# Shaping a minibinder for a Halomarina DUF7344 protein

The target is a DUF7344 domain-containing protein from Halomarina.

Target sequence: MVTSQQVSTGEAEGAAFELMANRRRRHVLSYLRGVTGVVSVDDLASQVIARELLEGGPVDPDSVEATLRHVHLPKLDAAGLIEFDDERSEVVPTRVERVNDPFDPATFEETSA

Starting binder: SSEEEERERRRLIKHVAYIFEGILNYKDEDVLFTRDQLKDMLKLLESIEDFVKHDEAFQIFKAKLESSIKLPGDVPKEDLKDAIEEFIKSMLK

The two are predicted to dock like this:
Amino acid sequence: MVTSQQVSTGEAEGAAFELMANRRRRHVLSYLRGVTGVVSVDDLASQVIARELLEGGPVDPDSVEATLRHVHLPKLDAAGLIEFDDERSEVVPTRVERVNDPFDPATFEETSA
Amino acid sequence: SSEEEERERRRLIKHVAYIFEGILNYKDEDVLFTRDQLKDMLKLLESIEDFVKHDEAFQIFKAKLESSIKLPGDVPKEDLKDAIEEFIKSMLK
């Protein structure tokens, strides 16, 4: 099954790129890299909303809260980057530093040094 | 119940305060707010106005946003910083 192995490799690269393509997921990971310990979903939503406002797009707090809980946090948990406790509405960063943000200018500056 | 309503009101007030704390603390450099960003900030304040309309820090910050929206250019964050900080302190006390 050589074809499935090559497709599997392409799917892993596509999945990693898809994981980082979403702006809200990038904001979540960016914030979590700077914190230690447990973060509530409400606090996380507040930080994502603040960052979306500063980027100048329309701000929809209900959409941020809903998609964080039902889409983004489950995806990050499944990828092993965080632990999401839905019952407690809490997030623990576990491996957030293992994913580089391809859209972060600081990543390019590090390589130039 | 009225206890659940009060808890939800306090949650909403804190949520808005933490959004503005995020705005202050994200990117320490000179940030300029566009008119659209100022309008979004005003909408956030208005979402809790019924709960806090008599709070002095809220009224000062709201008035400062309203006057800033009328200015012809982008507004430095530094111009709003004190009003935002006093608002956050008042909401979280």

Nothing here is measured in a lab: every structure and every outcome is a computer prediction.

## The loop and its flanking helices

Q: Step 1 changes the binder's tyrosine 26 to phenylalanine and glutamine 37 to phenylalanine. Tyr26, in the loop, rests on the target's Arg51 and Leu54. Gln37, in helix 2, hydrogen-bonds to the backbone of Leu53 and Leu54 and touches Gly56. What happens to predicted binding?

A: It is greatly impaired, and the binder has no reliable placement. Phenylalanine cannot make Gln37's hydrogen bonds, a plausible cause, though either substitution could contribute.

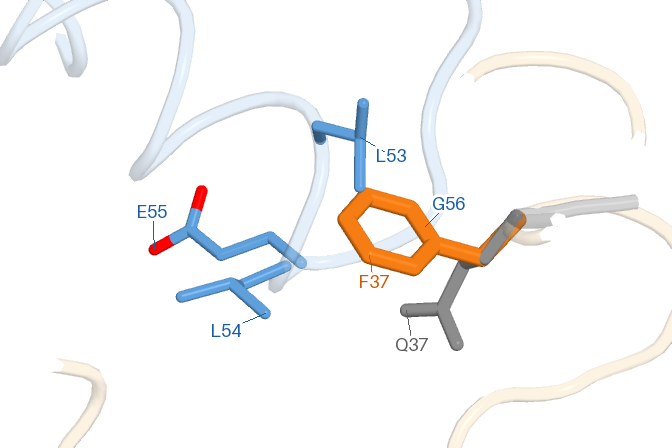
Glutamine 37 to phenylalanine, overlaid on the earlier pose near target residues Leu53 to Gly56, with the old side chain gray, the new one orange and the target blue. Throughout, dashed lines are the polar contacts of just the one model drawn; only those that persist from model to model count as bonds in the text.

Q: Step 2 changes isoleucine 19 to threonine, tyrosine 26 to histidine, valine 31 to methionine and glutamate 86 to asparagine. Ile19, in helix 1, lies against the target's Ser46, Ile49 and Ala50, and Tyr26 against Arg51 and Leu54. Val31, in the loop, grazes Leu54, while Glu86, in helix 4, has no lasting contact. Is the prediction better, worse or a tie?

A: Much worse. Thr19 loses the target's Ser46 and His26 loses Arg51, while Met31 settles on Leu54 and Asn86 stays uninvolved. Thinner packing may be responsible, but no substitution can be singled out.

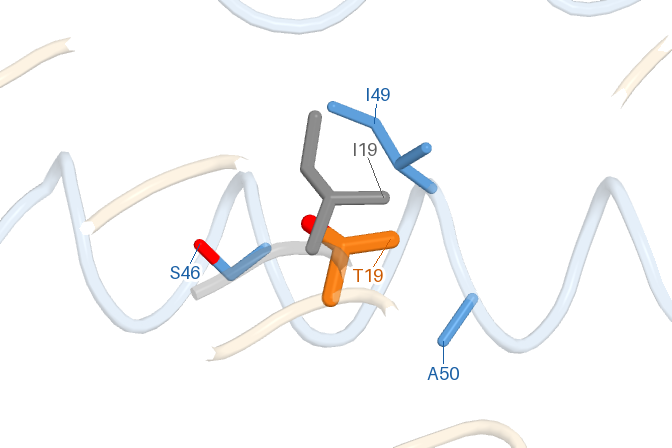
Isoleucine 19 to threonine, with the target's Ser46, Ile49 and Ala50.

Q: Step 3 changes tyrosine 18 to arginine, glycine 22 to histidine, tyrosine 26 to phenylalanine and aspartate 40 to tyrosine. In helix 1, Tyr18 brushes the target's Asp43, Ser46 and Gln47, and Gly22 brushes Gln47 and Ala50. Tyr26 meets Arg51 and Leu54, and Asp40, in helix 2, meets Leu53 and Val59. Is weaker binding predicted?

A: No, comparable binding is predicted. Arg18 remains marginal. His22 hydrogen-bonds to the target's Asp43 and touches its Tyr31, Ser46 and Gln47, and Tyr40 adds Pro61, all without net gain. Phe26 keeps tyrosine's partners, which points suspicion for step 1 at position 37.

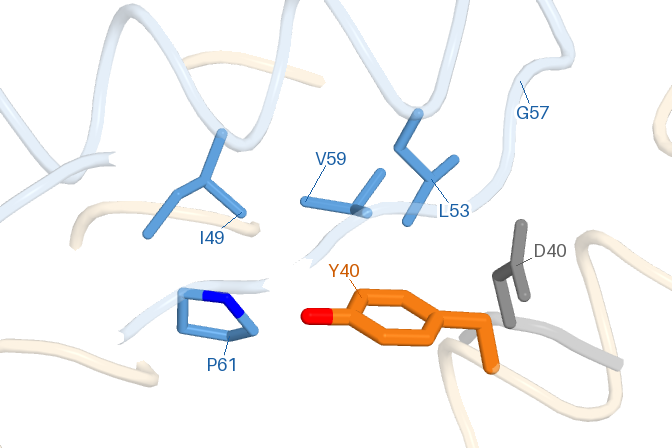
Aspartate 40 to tyrosine, with the target's Leu53, Val59 and Pro61.

Q: Step 4 changes phenylalanine 33 to tryptophan and glutamine 37 to alanine. Phe33, in the loop, leans on the target's Leu54, and Gln37 bonds to the backbone of Leu53 and Leu54. How is binding predicted to respond?

A: It falls sharply, with no dependable pose. Tryptophan may crowd the loop, but losing Gln37's amide is the common thread with step 1.

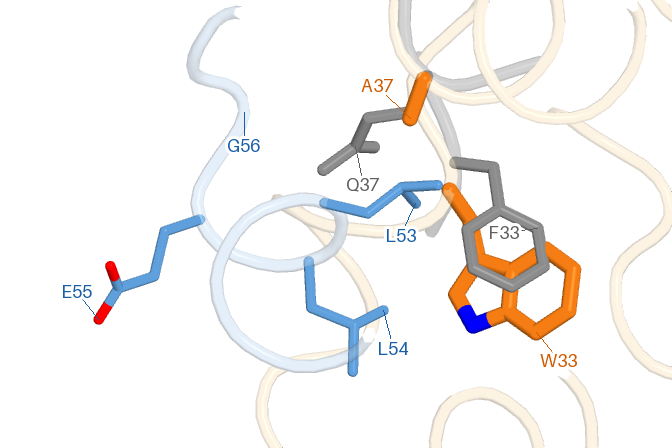
Phenylalanine 33 to tryptophan and glutamine 37 to alanine, overlaid on the earlier pose near target residues Leu53 to Gly56.

## Along helix 1

Q: Step 5 changes tyrosine 18 to phenylalanine and isoleucine 19 to threonine. Tyr18 skims the target's Asp43, Ser46 and Gln47, and Ile19 covers Ser46, Ile49 and Ala50. Better, worse or a tie in the prediction?

A: A tie. Phe18 sits more firmly on the same residues, with a backbone hydrogen bond to Gln47. Thr19 keeps isoleucine's partners and hydrogen-bonds to Ser46, while the binder's His15 bonds to the target's Asp42 backbone. Threonine is therefore tolerable here, at least beside Phe18.

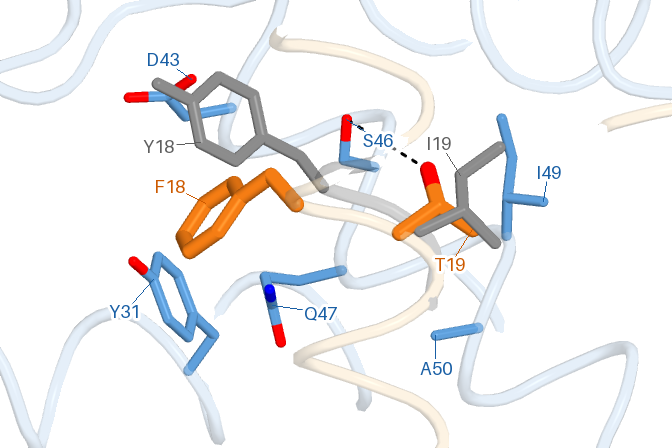
Tyrosine 18 to phenylalanine and isoleucine 19 to threonine, with the target's Asp43, Ser46, Gln47, Ile49 and Ala50.

Q: Step 6 changes lysine 14 to arginine. Lys14 has no persistent contact with the target. Is weaker binding expected?

A: No, better binding is expected, and Arg14 is carried forward in the best design so far. It has no persistent contact either, although the binder's Tyr18 now rests on the target's Asp43. The contacts do not clearly explain the gain.

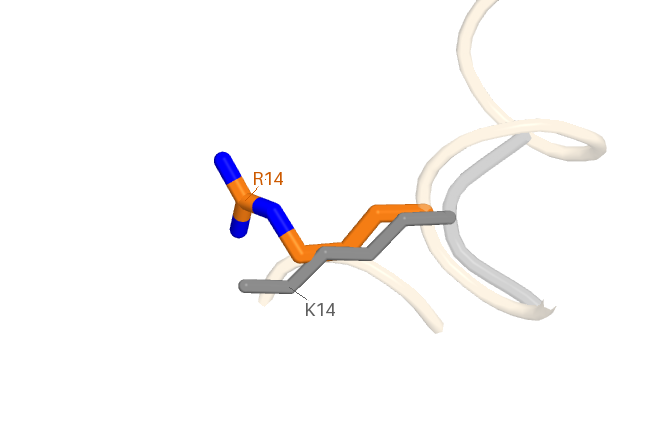
Lysine 14 to arginine, with no target residue near enough to draw.

Q: Step 7 changes arginine 11 to asparagine. Arg11 forms a salt bridge with the target's Asp42. What is the predicted effect on binding?

A: It is greatly impaired. Asn11 makes no stable contact, and the binder's Asp40 loses the target's Val59. Short, neutral asparagine probably leaves Asp42 without a positive partner.

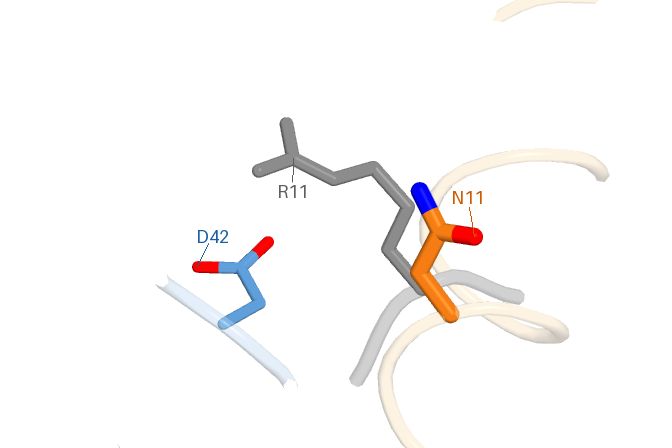
Arginine 11 to asparagine, with the target's Asp42.

## Around the loop and helix 2

Q: Step 8 changes glutamate 21 to glutamine, tyrosine 26 to asparagine, valine 31 to phenylalanine and aspartate 40 to glutamine. Glu21, in helix 1, has no regular partner. Tyr26 rests on the target's Leu54, Val31 grazes it, and Asp40 touches Val59. Is this predicted to be better, worse or a tie?

A: Better, and all four substitutions are kept. Gln40 hydrogen-bonds to the backbone of the target's Gly57 and Val59 and lies against Pro58. Phe31 and Asn26 touch Leu54, and Gln21 stays free. The binder's Phe33 leaves Leu54, and His15 loses its bonds to Ser46.

Glutamine can donate hydrogen bonds that charged aspartate cannot, which suits exposed backbone. Removing negative charges may also help against this acidic target, but the credit belongs to the group.

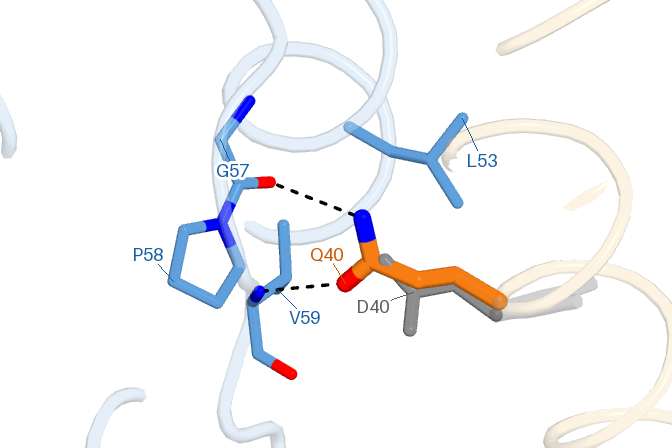
Aspartate 40 to glutamine, with the target's Gly57, Pro58 and Val59.

Q: Step 9 changes lysine 27 to alanine. Lys27, in the loop, has no lasting hold on the target. Compared with the best design so far, is weaker binding predicted?

A: No, similar binding is predicted. Ala27 touches the target's Leu54 while the binder's Asn26 shifts from Leu54 to Arg51, apparently an even trade.

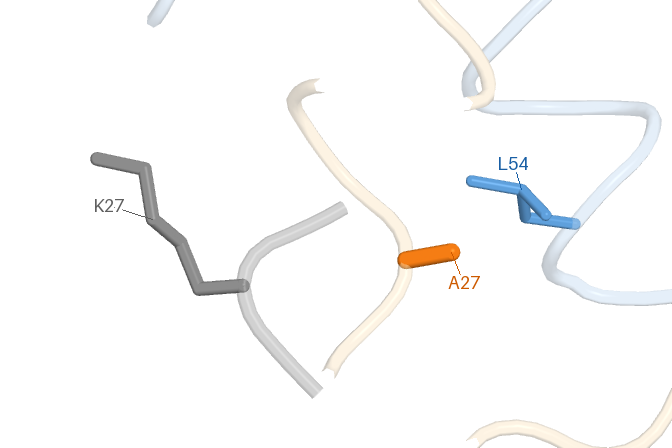
Lysine 27 to alanine beside the target's Leu54, with the old binder overlaid on the new pose.

Q: Step 10 changes aspartate 36 to glutamine. Asp36, in helix 2, does not engage the target. How does predicted binding respond?

A: It is essentially unchanged. Gln36 is equally uninvolved, so removing a negative charge does not help everywhere.

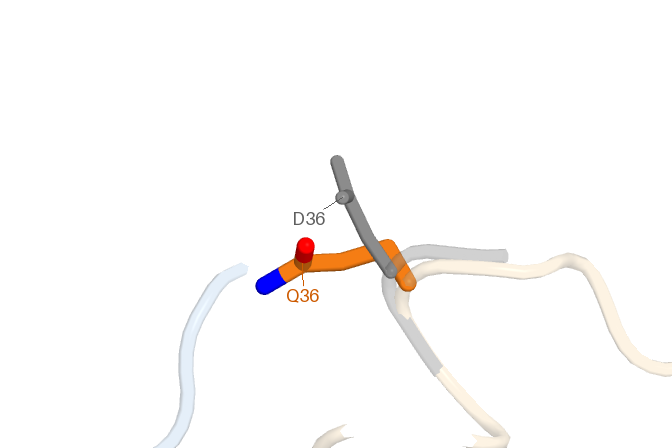
Aspartate 36 to glutamine, with no target residue close enough to show.

## Where both helices meet the target

Q: Step 11 changes tyrosine 18 to tryptophan and leucine 44 to methionine. Tyr18 touches the target's Asp43 and has a backbone hydrogen bond to Gln47. Leu44, in helix 2, skims Leu53 and Pro61. Does the prediction come out better, worse or tied?

A: Tied. Trp18 keeps the bond but loses Asp43, while Met44 settles against Leu53. These small changes may offset each other.

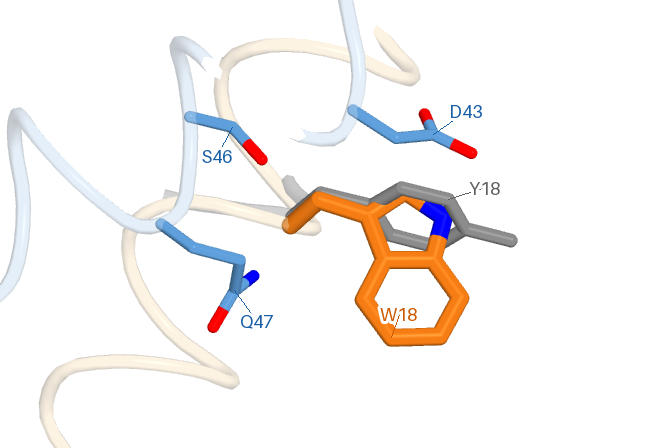
Tyrosine 18 to tryptophan, with the target's Asp43, Ser46 and Gln47.

Q: Step 12 changes arginine 14 to asparagine and glutamine 40 to isoleucine. In the best design so far, Arg14 forms a salt bridge with the target's Asp43, and Gln40 bonds to the backbone of Gly57 and Val59. Is weaker binding expected?

A: Yes, far weaker binding is expected. Asn14 has no partner, and Ile40 merely rests on the target's Leu53 and Val59. The binder's Tyr18 loses Asp43, though His15 regains its bonds to Ser46. Losing either polar anchor could explain the drop.

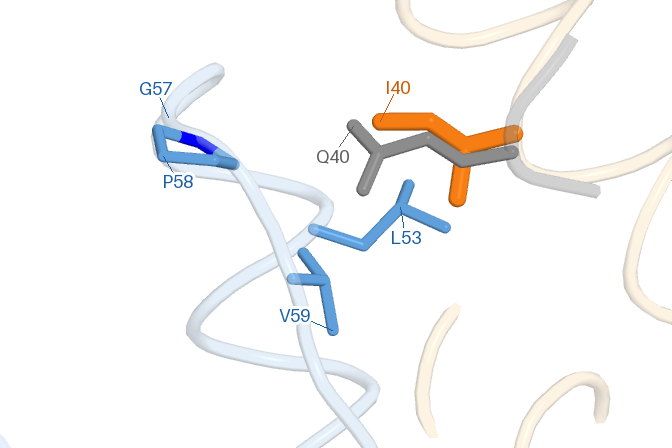
Glutamine 40 to isoleucine, with the target's Leu53, Gly57, Pro58 and Val59.

Q: Step 13 changes histidine 15 to lysine and tyrosine 18 to isoleucine. His15 hydrogen-bonds to the target's Glu65 and Asp42 backbone and touches Ala45 and Ser46. Tyr18 meets Asp43 and Gln47. What happens to predicted binding?

A: It improves, and both substitutions join the best design so far. Lys15 forms a salt bridge with the target's Glu65 and a backbone hydrogen bond to Ser46, while Ile18 fits against Asp43, Ser46 and Gln47. Lysine's dependable positive charge probably suits glutamate better than mostly neutral histidine does, though Ile18 may contribute too.

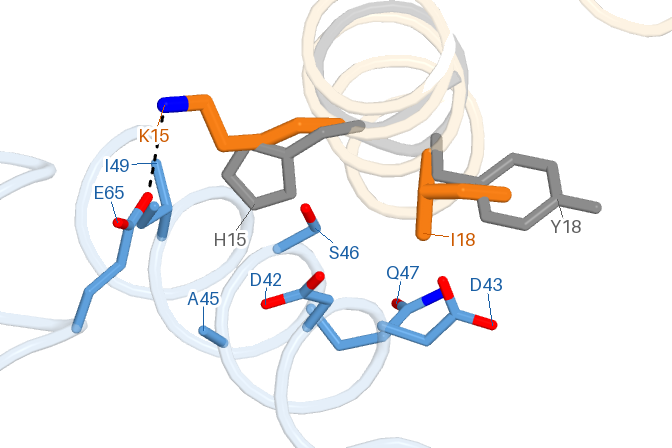
Histidine 15 to lysine and tyrosine 18 to isoleucine, with the target's Asp42, Asp43, Ser46, Gln47 and Glu65.

Q: Step 14 changes asparagine 26 to threonine and leucine 44 to phenylalanine. Asn26 sits on the target's Leu54, and Leu44 brushes Leu53 and Pro61. Better, worse or a tie, as predicted?

A: A tie. Thr26 keeps Leu54, Phe44 spreads over Ile49, Leu53 and Pro61, and the binder's Lys15 reaches Asp42. Extra hydrophobic contact at this edge seems to add little.

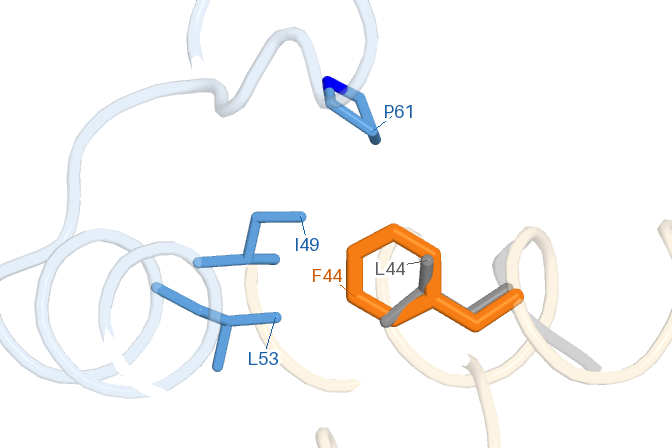
Leucine 44 to phenylalanine, with the target's Ile49, Leu53 and Pro61.

Q: Step 15 changes glycine 22 to leucine and methionine 41 to histidine. Gly22 lies just within reach of the target's Gln47, Ala50 and Leu54, and Met41, in helix 2, presses on Leu53. Is weaker binding predicted?

A: Yes, much weaker binding is predicted. Leu22 meets Gln47 and Ala50, and His41 still touches Leu53. However, the binder's Lys15 loses its bond to Ser46, and Ile18 loses Asp43 and Ser46. Leucine might displace helix 1, but bulky histidine was tolerated there in step 3, so the more polar residue at 41 is also suspect.

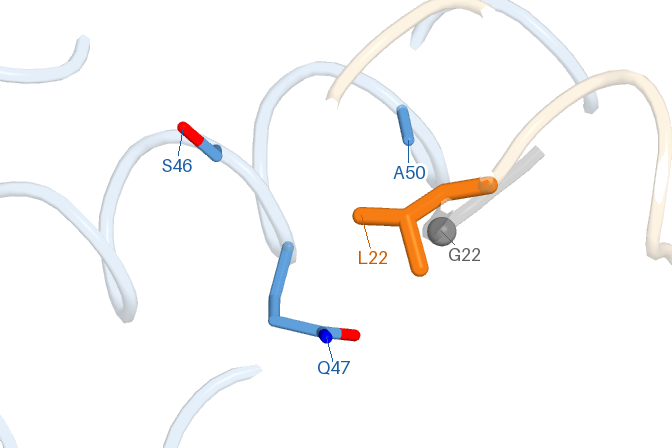
Glycine 22 to leucine, with the target's Ser46, Gln47 and Ala50.

Q: Step 16 changes arginine 11 to leucine, isoleucine 18 to valine, methionine 41 to glutamine and leucine 44 to phenylalanine. Arg11 pairs with the target's Asp42, and Ile18 covers Asp43, Ser46 and Gln47. Met41 rests on Leu53, and Leu44 skims Leu53 and Pro61. How does predicted binding fare?

A: It is severely impaired. Leu11 loses the salt bridge, Val18 keeps only Ser46, Gln41 hardly reaches Leu53, and Phe44 touches Pro61. The binder's Gln37 also lets go of Leu53, and Lys15 loses its bond to Ser46. The contacts lost from both helices probably add up.

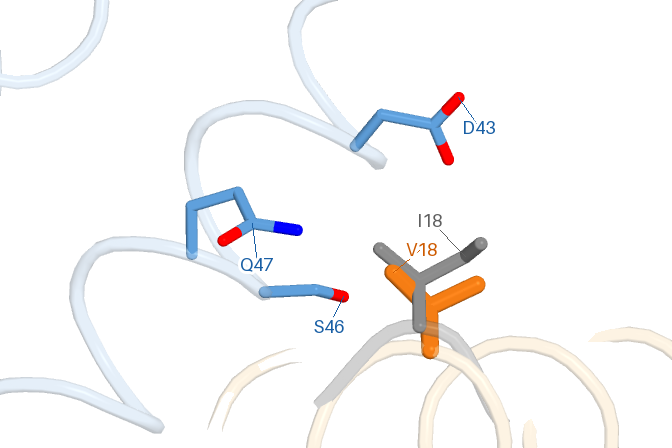
Isoleucine 18 to valine, with the target's Asp43, Ser46 and Gln47.

Q: Step 17 changes arginine 14 to tyrosine, isoleucine 18 to histidine, isoleucine 23 to serine and phenylalanine 31 to isoleucine. Arg14 pairs with the target's Asp43, and Ile18 covers Asp43, Ser46 and Gln47. Ile23, in helix 1, lies on Ala50 and Leu53, and Phe31 on Leu54. Is the prediction better, worse or a tie?

A: Far worse. Tyr14 has no partner, His18 only grazes the surface, and Ser23 touches Leu54 instead, as Ile31 does. The binder's Gln40 also loses its bond to Gly57. The missing charge and reduced hydrophobic cover are both plausible causes.

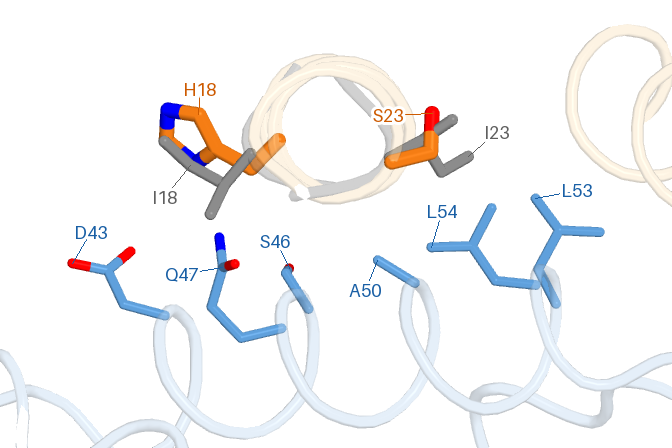
Isoleucine 18 to histidine and isoleucine 23 to serine, with the target's Asp43, Ser46, Gln47, Ala50, Leu53 and Leu54.

Q: Step 18 changes arginine 11 to glutamine and leucine 44 to isoleucine. Arg11 bridges to the target's Asp42, and Leu44 brushes Leu53 and Pro61. Is weaker binding expected?

A: No, comparable binding is expected. Gln11 makes no lasting contact, and Ile44 only skims Ile49 and Leu53. The binder's Lys15 now forms a salt bridge with Asp42, probably standing in for Arg11, a rescue not seen in steps 7 or 16.

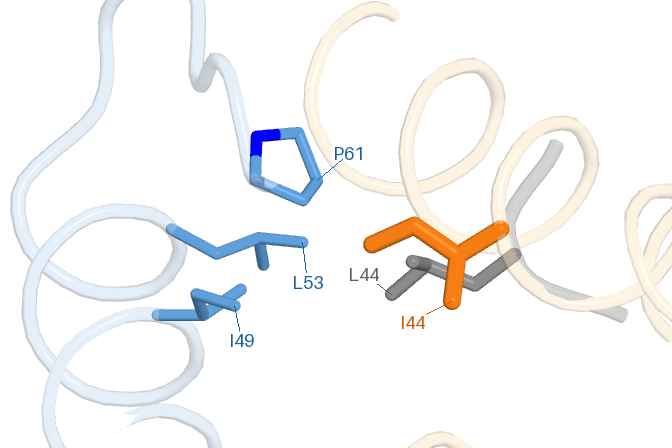
Leucine 44 to isoleucine, with the target's Ile49, Leu53 and Pro61.

Q: Step 19 changes asparagine 26 to aspartate. Asn26 rests on the target's Leu54. What is the predicted effect on binding?

A: It is about unchanged. Asp26 keeps that contact, and the binder's Ile23 also reaches Leu54. The similar shape seems sufficient, and no salt bridge appears with the target's Arg51.

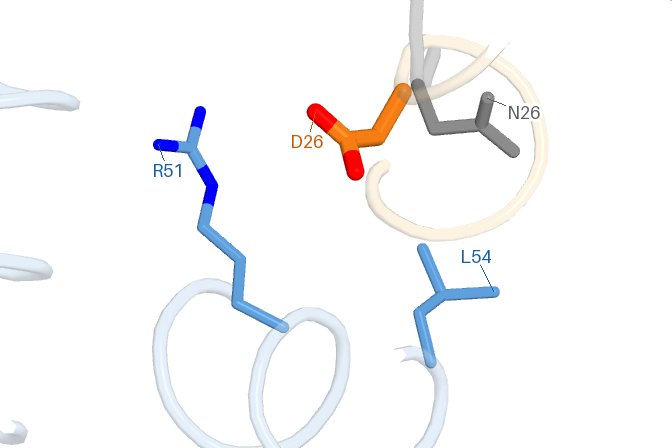
Asparagine 26 to aspartate, with the target's Arg51 and Leu54.

## What this target wants

The best design overall comes from step 13 and carries Arg14, Lys15, Ile18, Gln21, Asn26, Phe31 and Gln40. Its interface is confidently modelled, and its predicted binding is far better than the starting binder's.

Final binder: SSEEEERERRRLIRKVAIIFQGILNNKDEDFLFTRDQLKQMLKLLESIEDFVKHDEAFQIFKAKLESSIKLPGDVPKEDLKDAIEEFIKSMLK

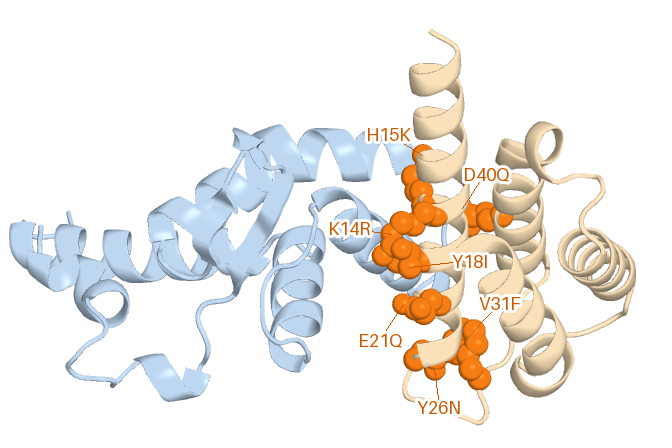
The final complex, with the target pale blue, the binder pale orange and side chains that differ from the start as orange spheres.

The predictions favor long, positive side chains on helix 1: Arg11, Arg14 and Lys15 pair with the target's Asp42, Asp43 and Glu65. In the middle they favor hydrophobic packing, with the binder's Ile18, Ile19, Ile23, Phe31 and Met41 covering the target from Asp43 to Leu54. On helix 2 they favor glutamines at 37 and 40, whose amides can bond to the target's backbone between Leu53 and Val59.

Binder positions 26, 27, 36 and 44 appear more forgiving. The predictions argue against leaving the target's Asp42 without a positive partner. They also caution against replacing the binder's Arg14 or Gln37, or putting polar residues at 23 or 41, although those changes were only tried alongside others.